# Fitting a minibinder to the strands and loops of an Smr domain

A protein surface made of strands and loops poses a mixed chemical problem. Exposed leucines offer grease to bury, backbone groups need hydrogen bonds once water is pushed aside, and charged side chains lie close to both. The target here, an Smr domain-containing protein from Eubacteriales, presented such a surface to a helical minibinder of 94 residues. All the structures and binding effects below, however plausible, were computed and not measured.

Target sequence: MHISKTGSVLEADLHGLTAEDAKRRLEHLLSHAGPQVREIRVIHGYNGGQALRDMVRVRLKHPRIASKLVTLNPGETRLLLSPPDKKQGR

Starting binder: SWLSVSERKNAVYERQIQEVVRRAKRARSDRQIIRLIKALLRVIATQEGVSPRKLNRILRKAERDFRVFRRRSGLESERFAAFLRRLKRLVMAQ

Predicted structure:
């Protein structure tokens, strides 16, 4: 999994990973991303990335994920993060 | 401090609007531009949970409104972005 950072956004390229491996690595990243990280741009592809896309968009769950956004780029999903120690409201 | 999820979503939508403006400058036909507009609105509608019936109504309105806009304004970037923001607001008001 290739990671790069631009400002408060981490980019995570899942190219070449299985959905199981990518999920485990994303869960680790989400647990360890500092409070300055506000968003993760997940690159999962569109032709050969259907299993990765479905894992990210449907199956991935983590308390740091406040929202998942689809964009005009079908090979990506953007994860808007919640604060690491913020209590969940109703 | 952290901006609300809604404020951060709106920032992402604004980036998508600017991307449509950029792509529209390179489009070969109004049909291609209408497809870009509809793709944008589908993305927003999916995120906002807008029903397919409500979305289809908005897509038809967007096509009609774009034809009027096109005749009056061409594709001036600032006016086109404002047009797209209006359509976004229609989707989000559902």
């Amino acid at each position: 999994m290739h990671i790069s950072k631009t400002g408060s956004v981490l980019e995570a390229d899942l190219h070449g990973l299985t959905a199981e491996d990518a999920k485990r690595r994303l869960e680790h990243l989400l647990s360890h991303a500092g409070p300055q990280v506000r968003e993760i741009r997940v690159i999962h592809g569109y032709n050969g990335g259907q299993a990765l896309r479905d894992m990210v968009r449907v199956r991935l769950k983590h308390p740091r994920i406040a929202s998942k956004l689809v964009t005009l780029n079908p090979g990506e999903t953007r994860l808007l993060l919640s604060p690491p120690d913020k209590k969940q409201g109703r | 401090s952290w901006l609300s999820v809604s404020e951060r979503k709106n920032a992402v939508y604004e980036r998508q609007i600017q991307e449509v403006v950029r792509r529209a400058k390179r489009a070969r036909s109004d049909r291609q531009i209408i497809r870009l507009i509809k793709a944008l609105l589908r993305v927003i509608a999916t995120q906002e949970g807008v029903s397919p019936r409500k979305l289809n109504r908005i897509l038809r309105k967007a096509e009609r409104d774009f034809r009027v806009f096109r005749r009056r304004s061409g594709l001036e970037s600032e006016r086109f972005a404002a047009f797209l923001r209006r359509l976004k607001r229609l989707v989000m008001a559902q």

In the starting model, the binder's N-terminal loop lay near target R38, its first helix ran past target L80, L69 and L72, and its second helix met the stretch from target K68 to T71. Each variant made one replacement in the baseline, meaning the best design up to that point.

## R8E

Binder R8, in the first helix, was replaced with glutamate. The arginine had hydrogen-bonded to the backbone of target R38 and L81 while resting against target L80.

With R8E in the binder, predicted affinity fell sharply. The variant could not be placed on the target with confidence, so it had no reliable contacts to inspect. Arginine can donate hydrogen bonds to backbone carbonyls, whereas the shorter, negative glutamate cannot, which probably cost the binder an anchor.

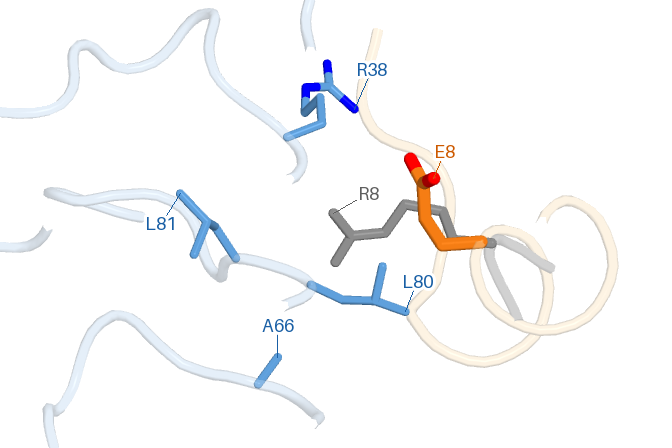
R8E near target R38, A66, L80 and L81, with the old side chain in gray, the new one in orange and target residues in blue. In every panel, a dashed line is a polar contact in that particular model; a bond that most other predictions lack is treated as absent in the text.

## L40F

Binder L40, in the second helix, only grazed target L72. It was modeled as phenylalanine, and binding appeared essentially unaffected. The ring made the same marginal contact, suggesting that the added bulk found little to bury. The baseline kept its leucine.

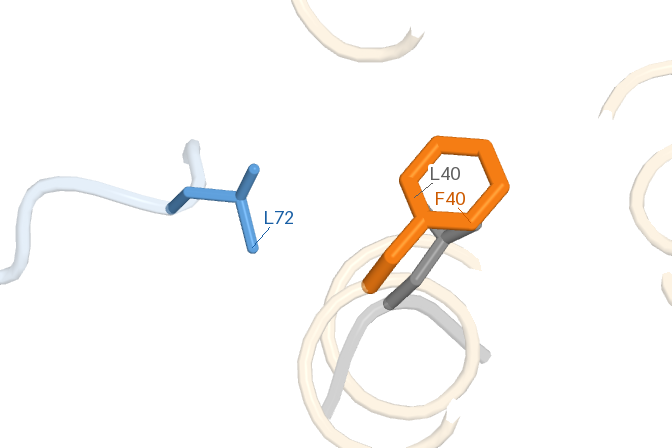
L40F beside target L72.

## K9T

Binder K9, which leaned on target L69 from the first helix, became threonine. The swap left the design a stronger predicted binder, and K9T entered the baseline.

T9 still lay against L69, so the contacts alone did not explain the gain. One possibility is that a compact side chain covered the leucine while giving up less freedom of motion than a long, flexible lysine.

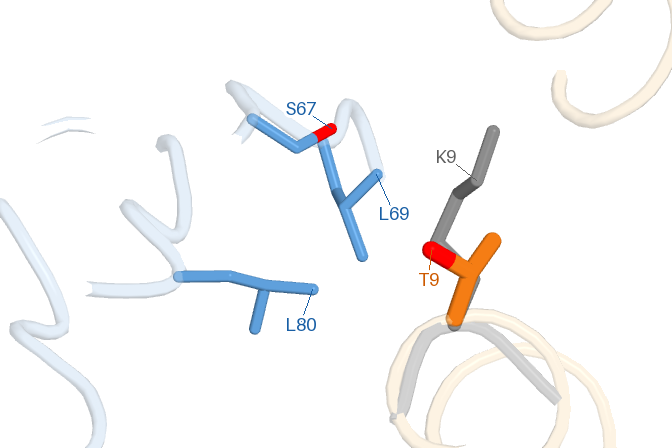
K9T with target S67, L69 and L80.

## T9M

The binder's new T9, seated against target L69, was changed to methionine. Set against the baseline, this variant's computed binding was inferior, and threonine stayed.

Methionine reached L69 too. Like lysine it is long and flexible, but it has no charge, so threonine's advantage over both plausibly came from its compact shape.

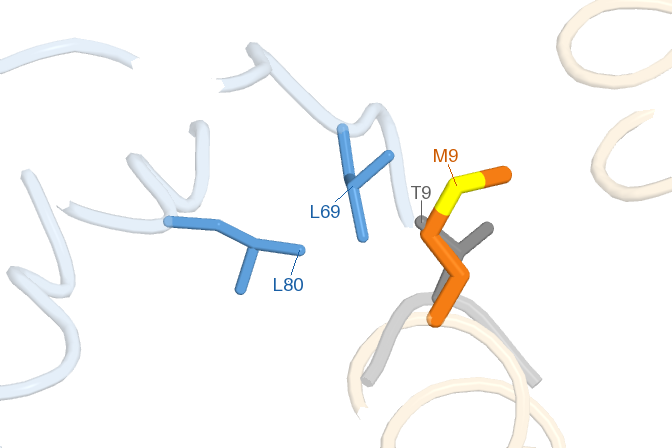
T9M with target L69 and L80.

## V5N

Binder V5, in the first helix, made only light contact with target A66, S67 and L80. When asparagine took its place, predicted affinity dropped steeply.

N5 did form a hydrogen bond to target S67. A polar amide must shed water to enter an interface, however, and the new bond may not have repaid that cost. Asparagine is also a poor helix former. Valine was retained.

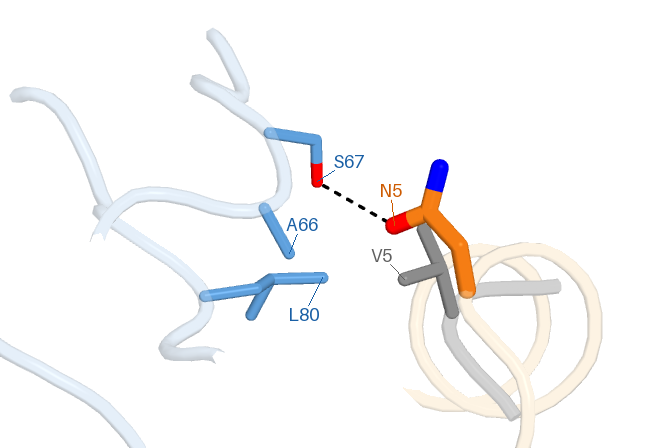
V5N among target A66, S67 and L80.

## Q47D

Binder Q47, in the second helix, touched target L69 and, in the current baseline, hydrogen-bonded to target S67. Aspartate was modeled here and appeared to enhance binding, so Q47D was carried forward alongside K9T.

D47 nestled against target L69 and V70 and hydrogen-bonded to the V70 backbone. Neighboring binder T46 also gained contact with V70. The shorter side chain may have let this part of the helix settle more closely against the target loop.

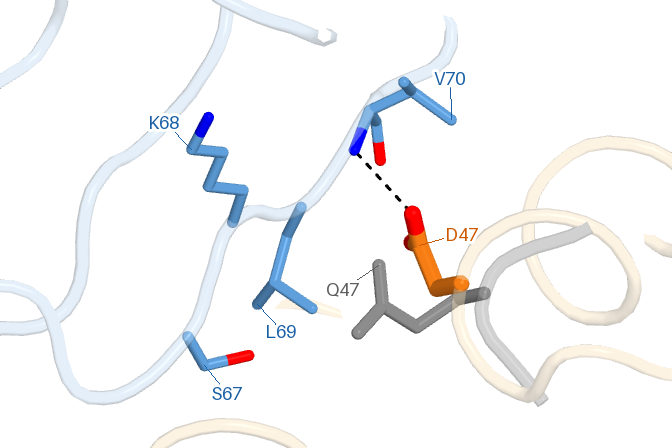
Q47D along target S67, K68, L69 and V70.

## D47M

Methionine replaced binder D47, which had contacted target L69 and V70 and bonded to the V70 backbone. The exchange produced a much weaker binder in the prediction and was not kept.

M47 still touched both residues, but the hydrogen bond was gone, and binder T9 lost contact with L69. That change on another helix suggested that the long side chain had disturbed how the binder sat.

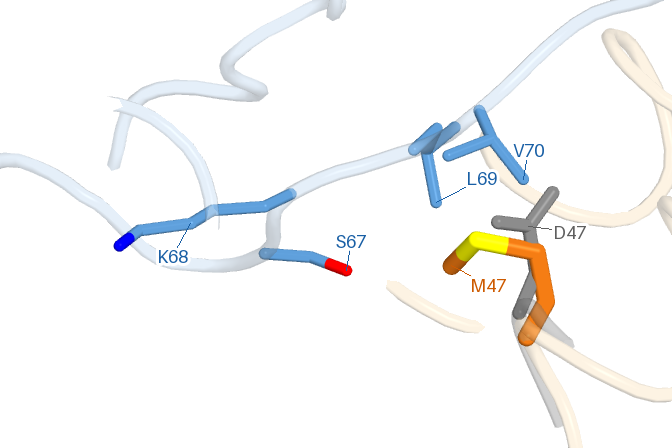
D47M along target S67, K68, L69 and V70.

## R15E

Binder R15, in the first helix, was switched to glutamate. The arginine had formed a salt bridge with target E39 while lying near the positive charge of target R78. Compared with the baseline, the variant's predicted binding was superior, and R15E joined K9T + Q47D.

E15 formed a salt bridge with R78, and binder V12 came into contact with that same arginine. Turning a repulsion into an attraction apparently outweighed giving up E39. An existing salt bridge is best judged together with the other charges around it.

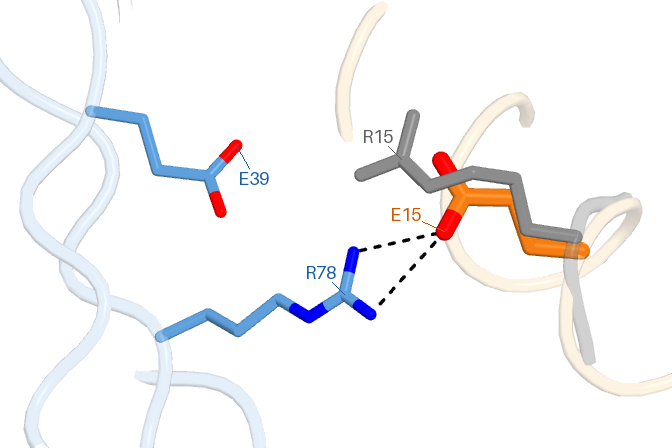
R15E with target E39 and R78.

## E15L

Binder E15, now paired with target R78, was changed to leucine. With this replacement, predicted affinity plunged, and the modeling settled on no trustworthy bound arrangement. Leucine offers neither a charge nor a hydrogen bond acceptor, so it probably left R78 without a suitable partner. Glutamate remained.

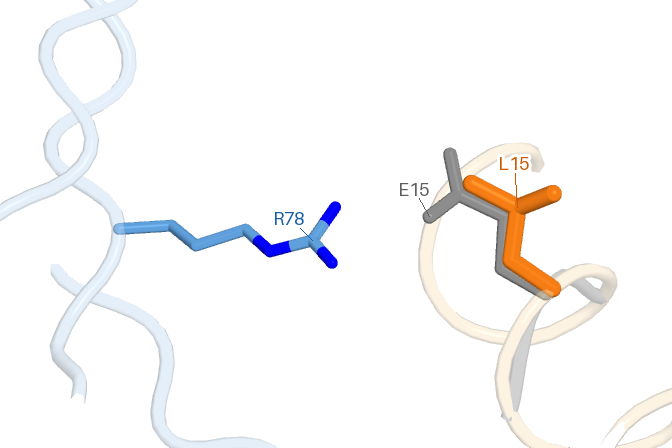
E15L, laid onto the earlier design's pose, beside target R78.

## E15Q

Glutamine was modeled in place of the same binder glutamate, the salt-bridge partner of target R78. Binding appeared about unchanged, and the baseline kept E15.

Q15 hydrogen-bonded to R78. Read alongside arginine and leucine, this suggested that the position needed a polar group able to accept a hydrogen bond from R78, with a full negative charge being optional.

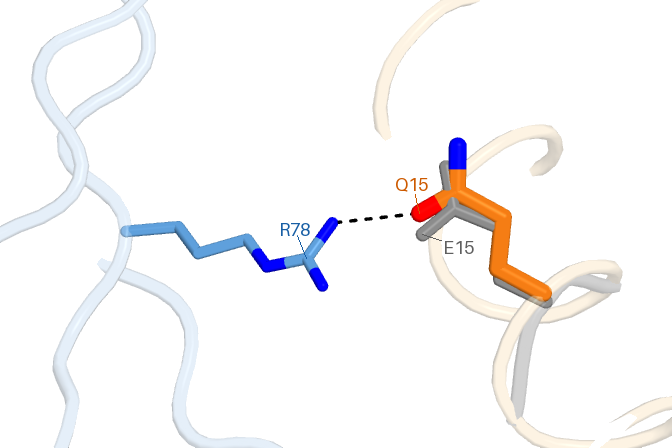
E15Q beside target R78.

## W2D

Binder W2, in the N-terminal loop, spread across target P35, R38, L81, S82 and P83. Swapping in aspartate left a roughly equally good predicted binder, so the baseline did not change.

D2 merely brushed R38, and binder R8 lost its contact with target L80. The contacts did not explain why so much could go at no evident cost. Perhaps a tryptophan on a mobile terminus contributed less than its footprint implied.

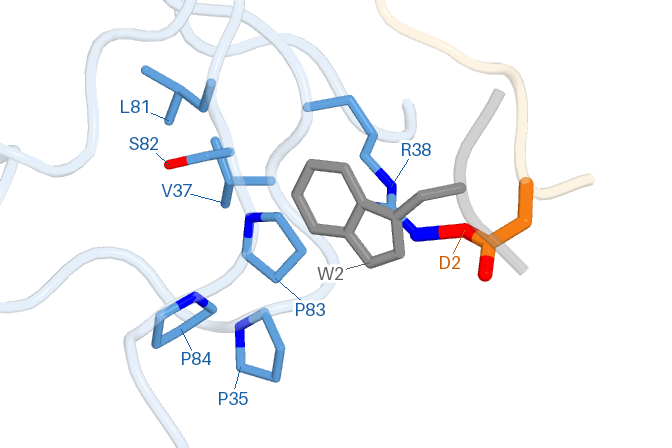
W2D with target P35, V37, R38 and the stretch from L81 to P84.

## D47F

Phenylalanine replaced binder D47, which lay against target L69 and V70 and bonded to the latter's backbone. Next to the baseline, its computed binding was inferior, and it was set aside.

F47 touched only L69. Binder V43 lost contact with target V70 and L72, and binder T46 also parted from V70. The bulky ring likely propped the second helix away from the loop.

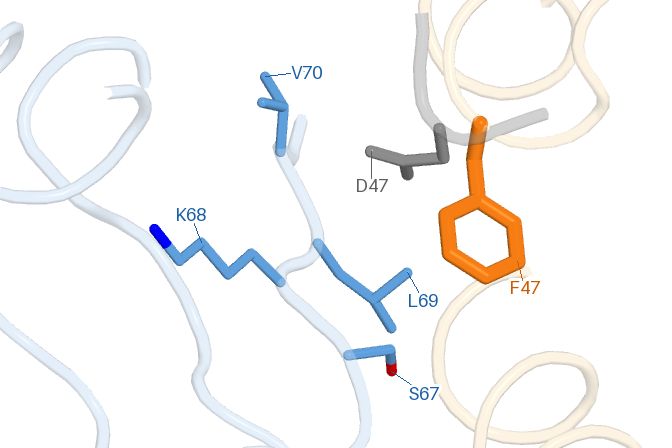
D47F along target S67, K68, L69 and V70.

## L90E

Binder L90, in the fourth helix, had no consistent contact with the target. When glutamate was put there, predicted affinity held. E90 found no lasting partner on the target either, as expected for a position away from the interface, and it was not adopted.

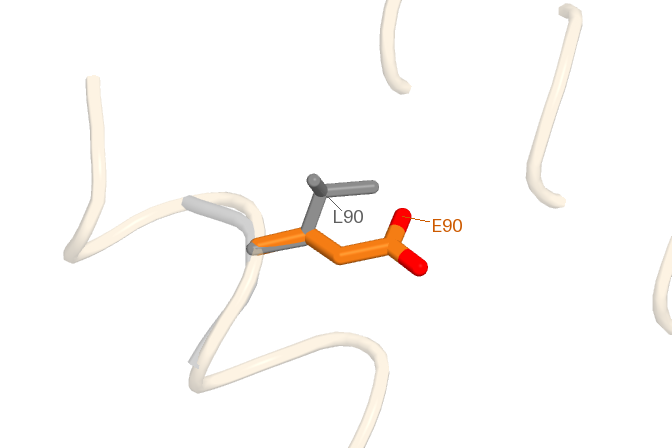
L90E, with no target residue close enough to be drawn.

## L59R

Binder L59, in the third helix, likewise lay outside the interface. Arginine was modeled in its place and appeared to make little difference to binding. The new charge made no persistent target contact and was presumably too remote to matter. Leucine stayed.

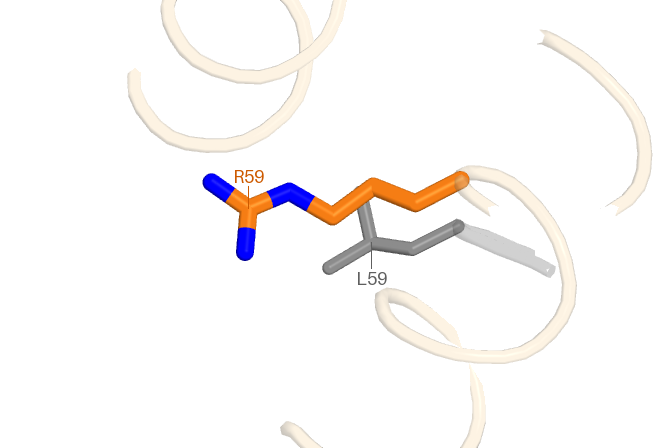
L59R, with no target residue near enough to show.

## A39V

Binder A39, in the second helix, just reached target L72. Exchanging it for valine gave a binder of similar predicted strength, and alanine was kept. V39 still only skimmed L72, so its extra methyl groups probably buried little target surface.

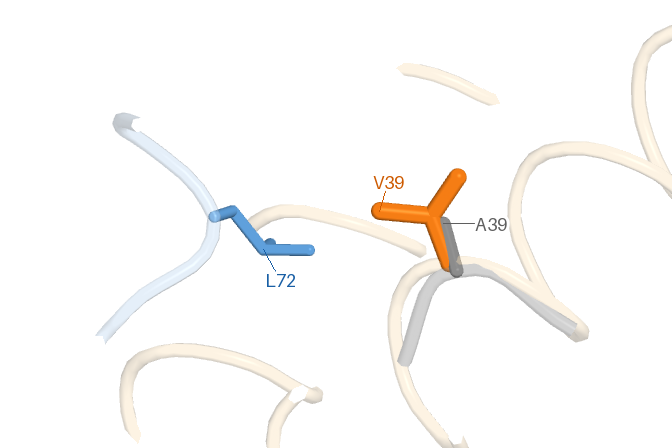
A39V beside target L72.

## D47I

Isoleucine replaced binder D47, the neighbor of target L69 and V70 and a hydrogen bond partner of the V70 backbone. Its predicted binding was practically indistinguishable from that of the baseline, which retained aspartate.

I47 touched both residues without the hydrogen bond, while binder V12 lost contact with target R78. The bond therefore seemed dispensable. Reach offered a better explanation for this position, since aspartate and isoleucine extend less far than glutamine, methionine or phenylalanine.

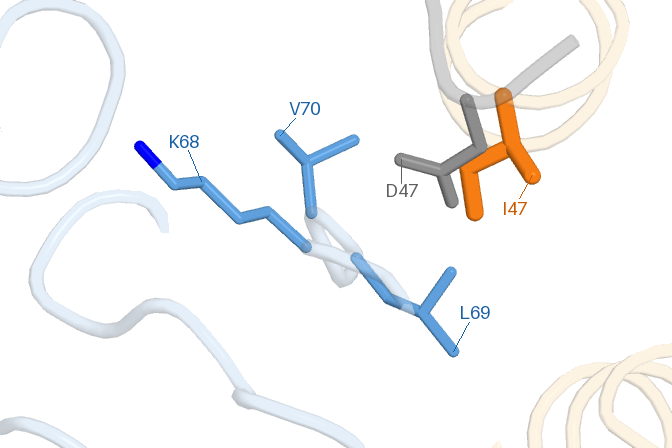
D47I with target K68, L69 and V70.

## L40Y

Binder L40, at the fringe of target L72, was changed to tyrosine. With it in place, predicted affinity stayed about level, and the baseline stood. Y40 made only glancing contact with L72, and binder Q16 no longer nestled against that leucine. As with phenylalanine, a ring here seemed to add nothing useful.

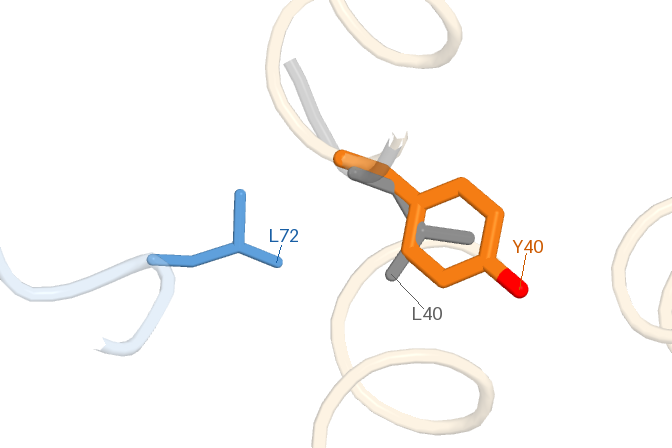
L40Y beside target L72.

## K9T + R15E + Q47D

The best design overall combined K9T + R15E + Q47D. It was predicted to bind far better than the start, with a confidently modeled interface.

Final binder: SWLSVSERTNAVYEEQIQEVVRRAKRARSDRQIIRLIKALLRVIATDEGVSPRKLNRILRKAERDFRVFRRRSGLESERFAAFLRRLKRLVMAQ

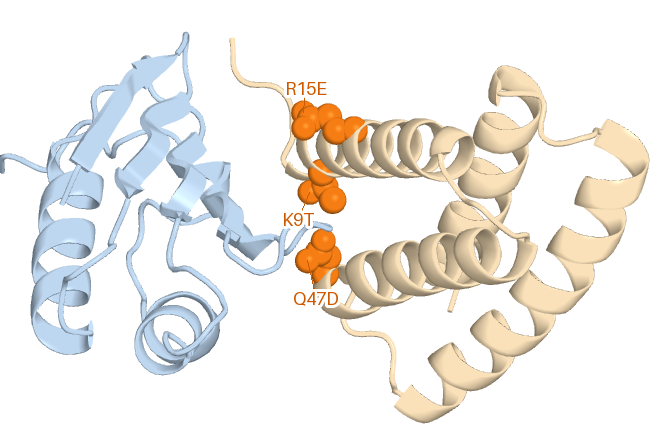
The final complex, with the target in pale blue, the binder in pale orange and the side chains of K9T + R15E + Q47D as orange spheres.

## What this target wants from a binder

Along the binder's first helix, the predictions favored arginine at position 8 to bond with the backbone of target R38 and L81, compact threonine at 9 against target L69, and glutamate or glutamine at 15 facing target R78. Valine at 5 was strongly preferred to asparagine despite its light contacts. On the second helix, they favored a side chain of modest reach at 47, either aspartate or isoleucine, against target L69 and V70.

Binder V12, Q16, E19, V43 and T46 completed the cover over the target stretch from L69 to L72, although none was varied. Binder positions 2, 39, 40, 59 and 90 tolerated the replacements tried without any clear gain.

The predictions argued against an acid at 8, a long flexible chain at 9, a positive or purely greasy residue at 15, and a long or bulky one at 47. Overall, they favored compact side chains around target L69 and V70, with well-matched polar partners for target R78 and for the backbone at R38 and L81.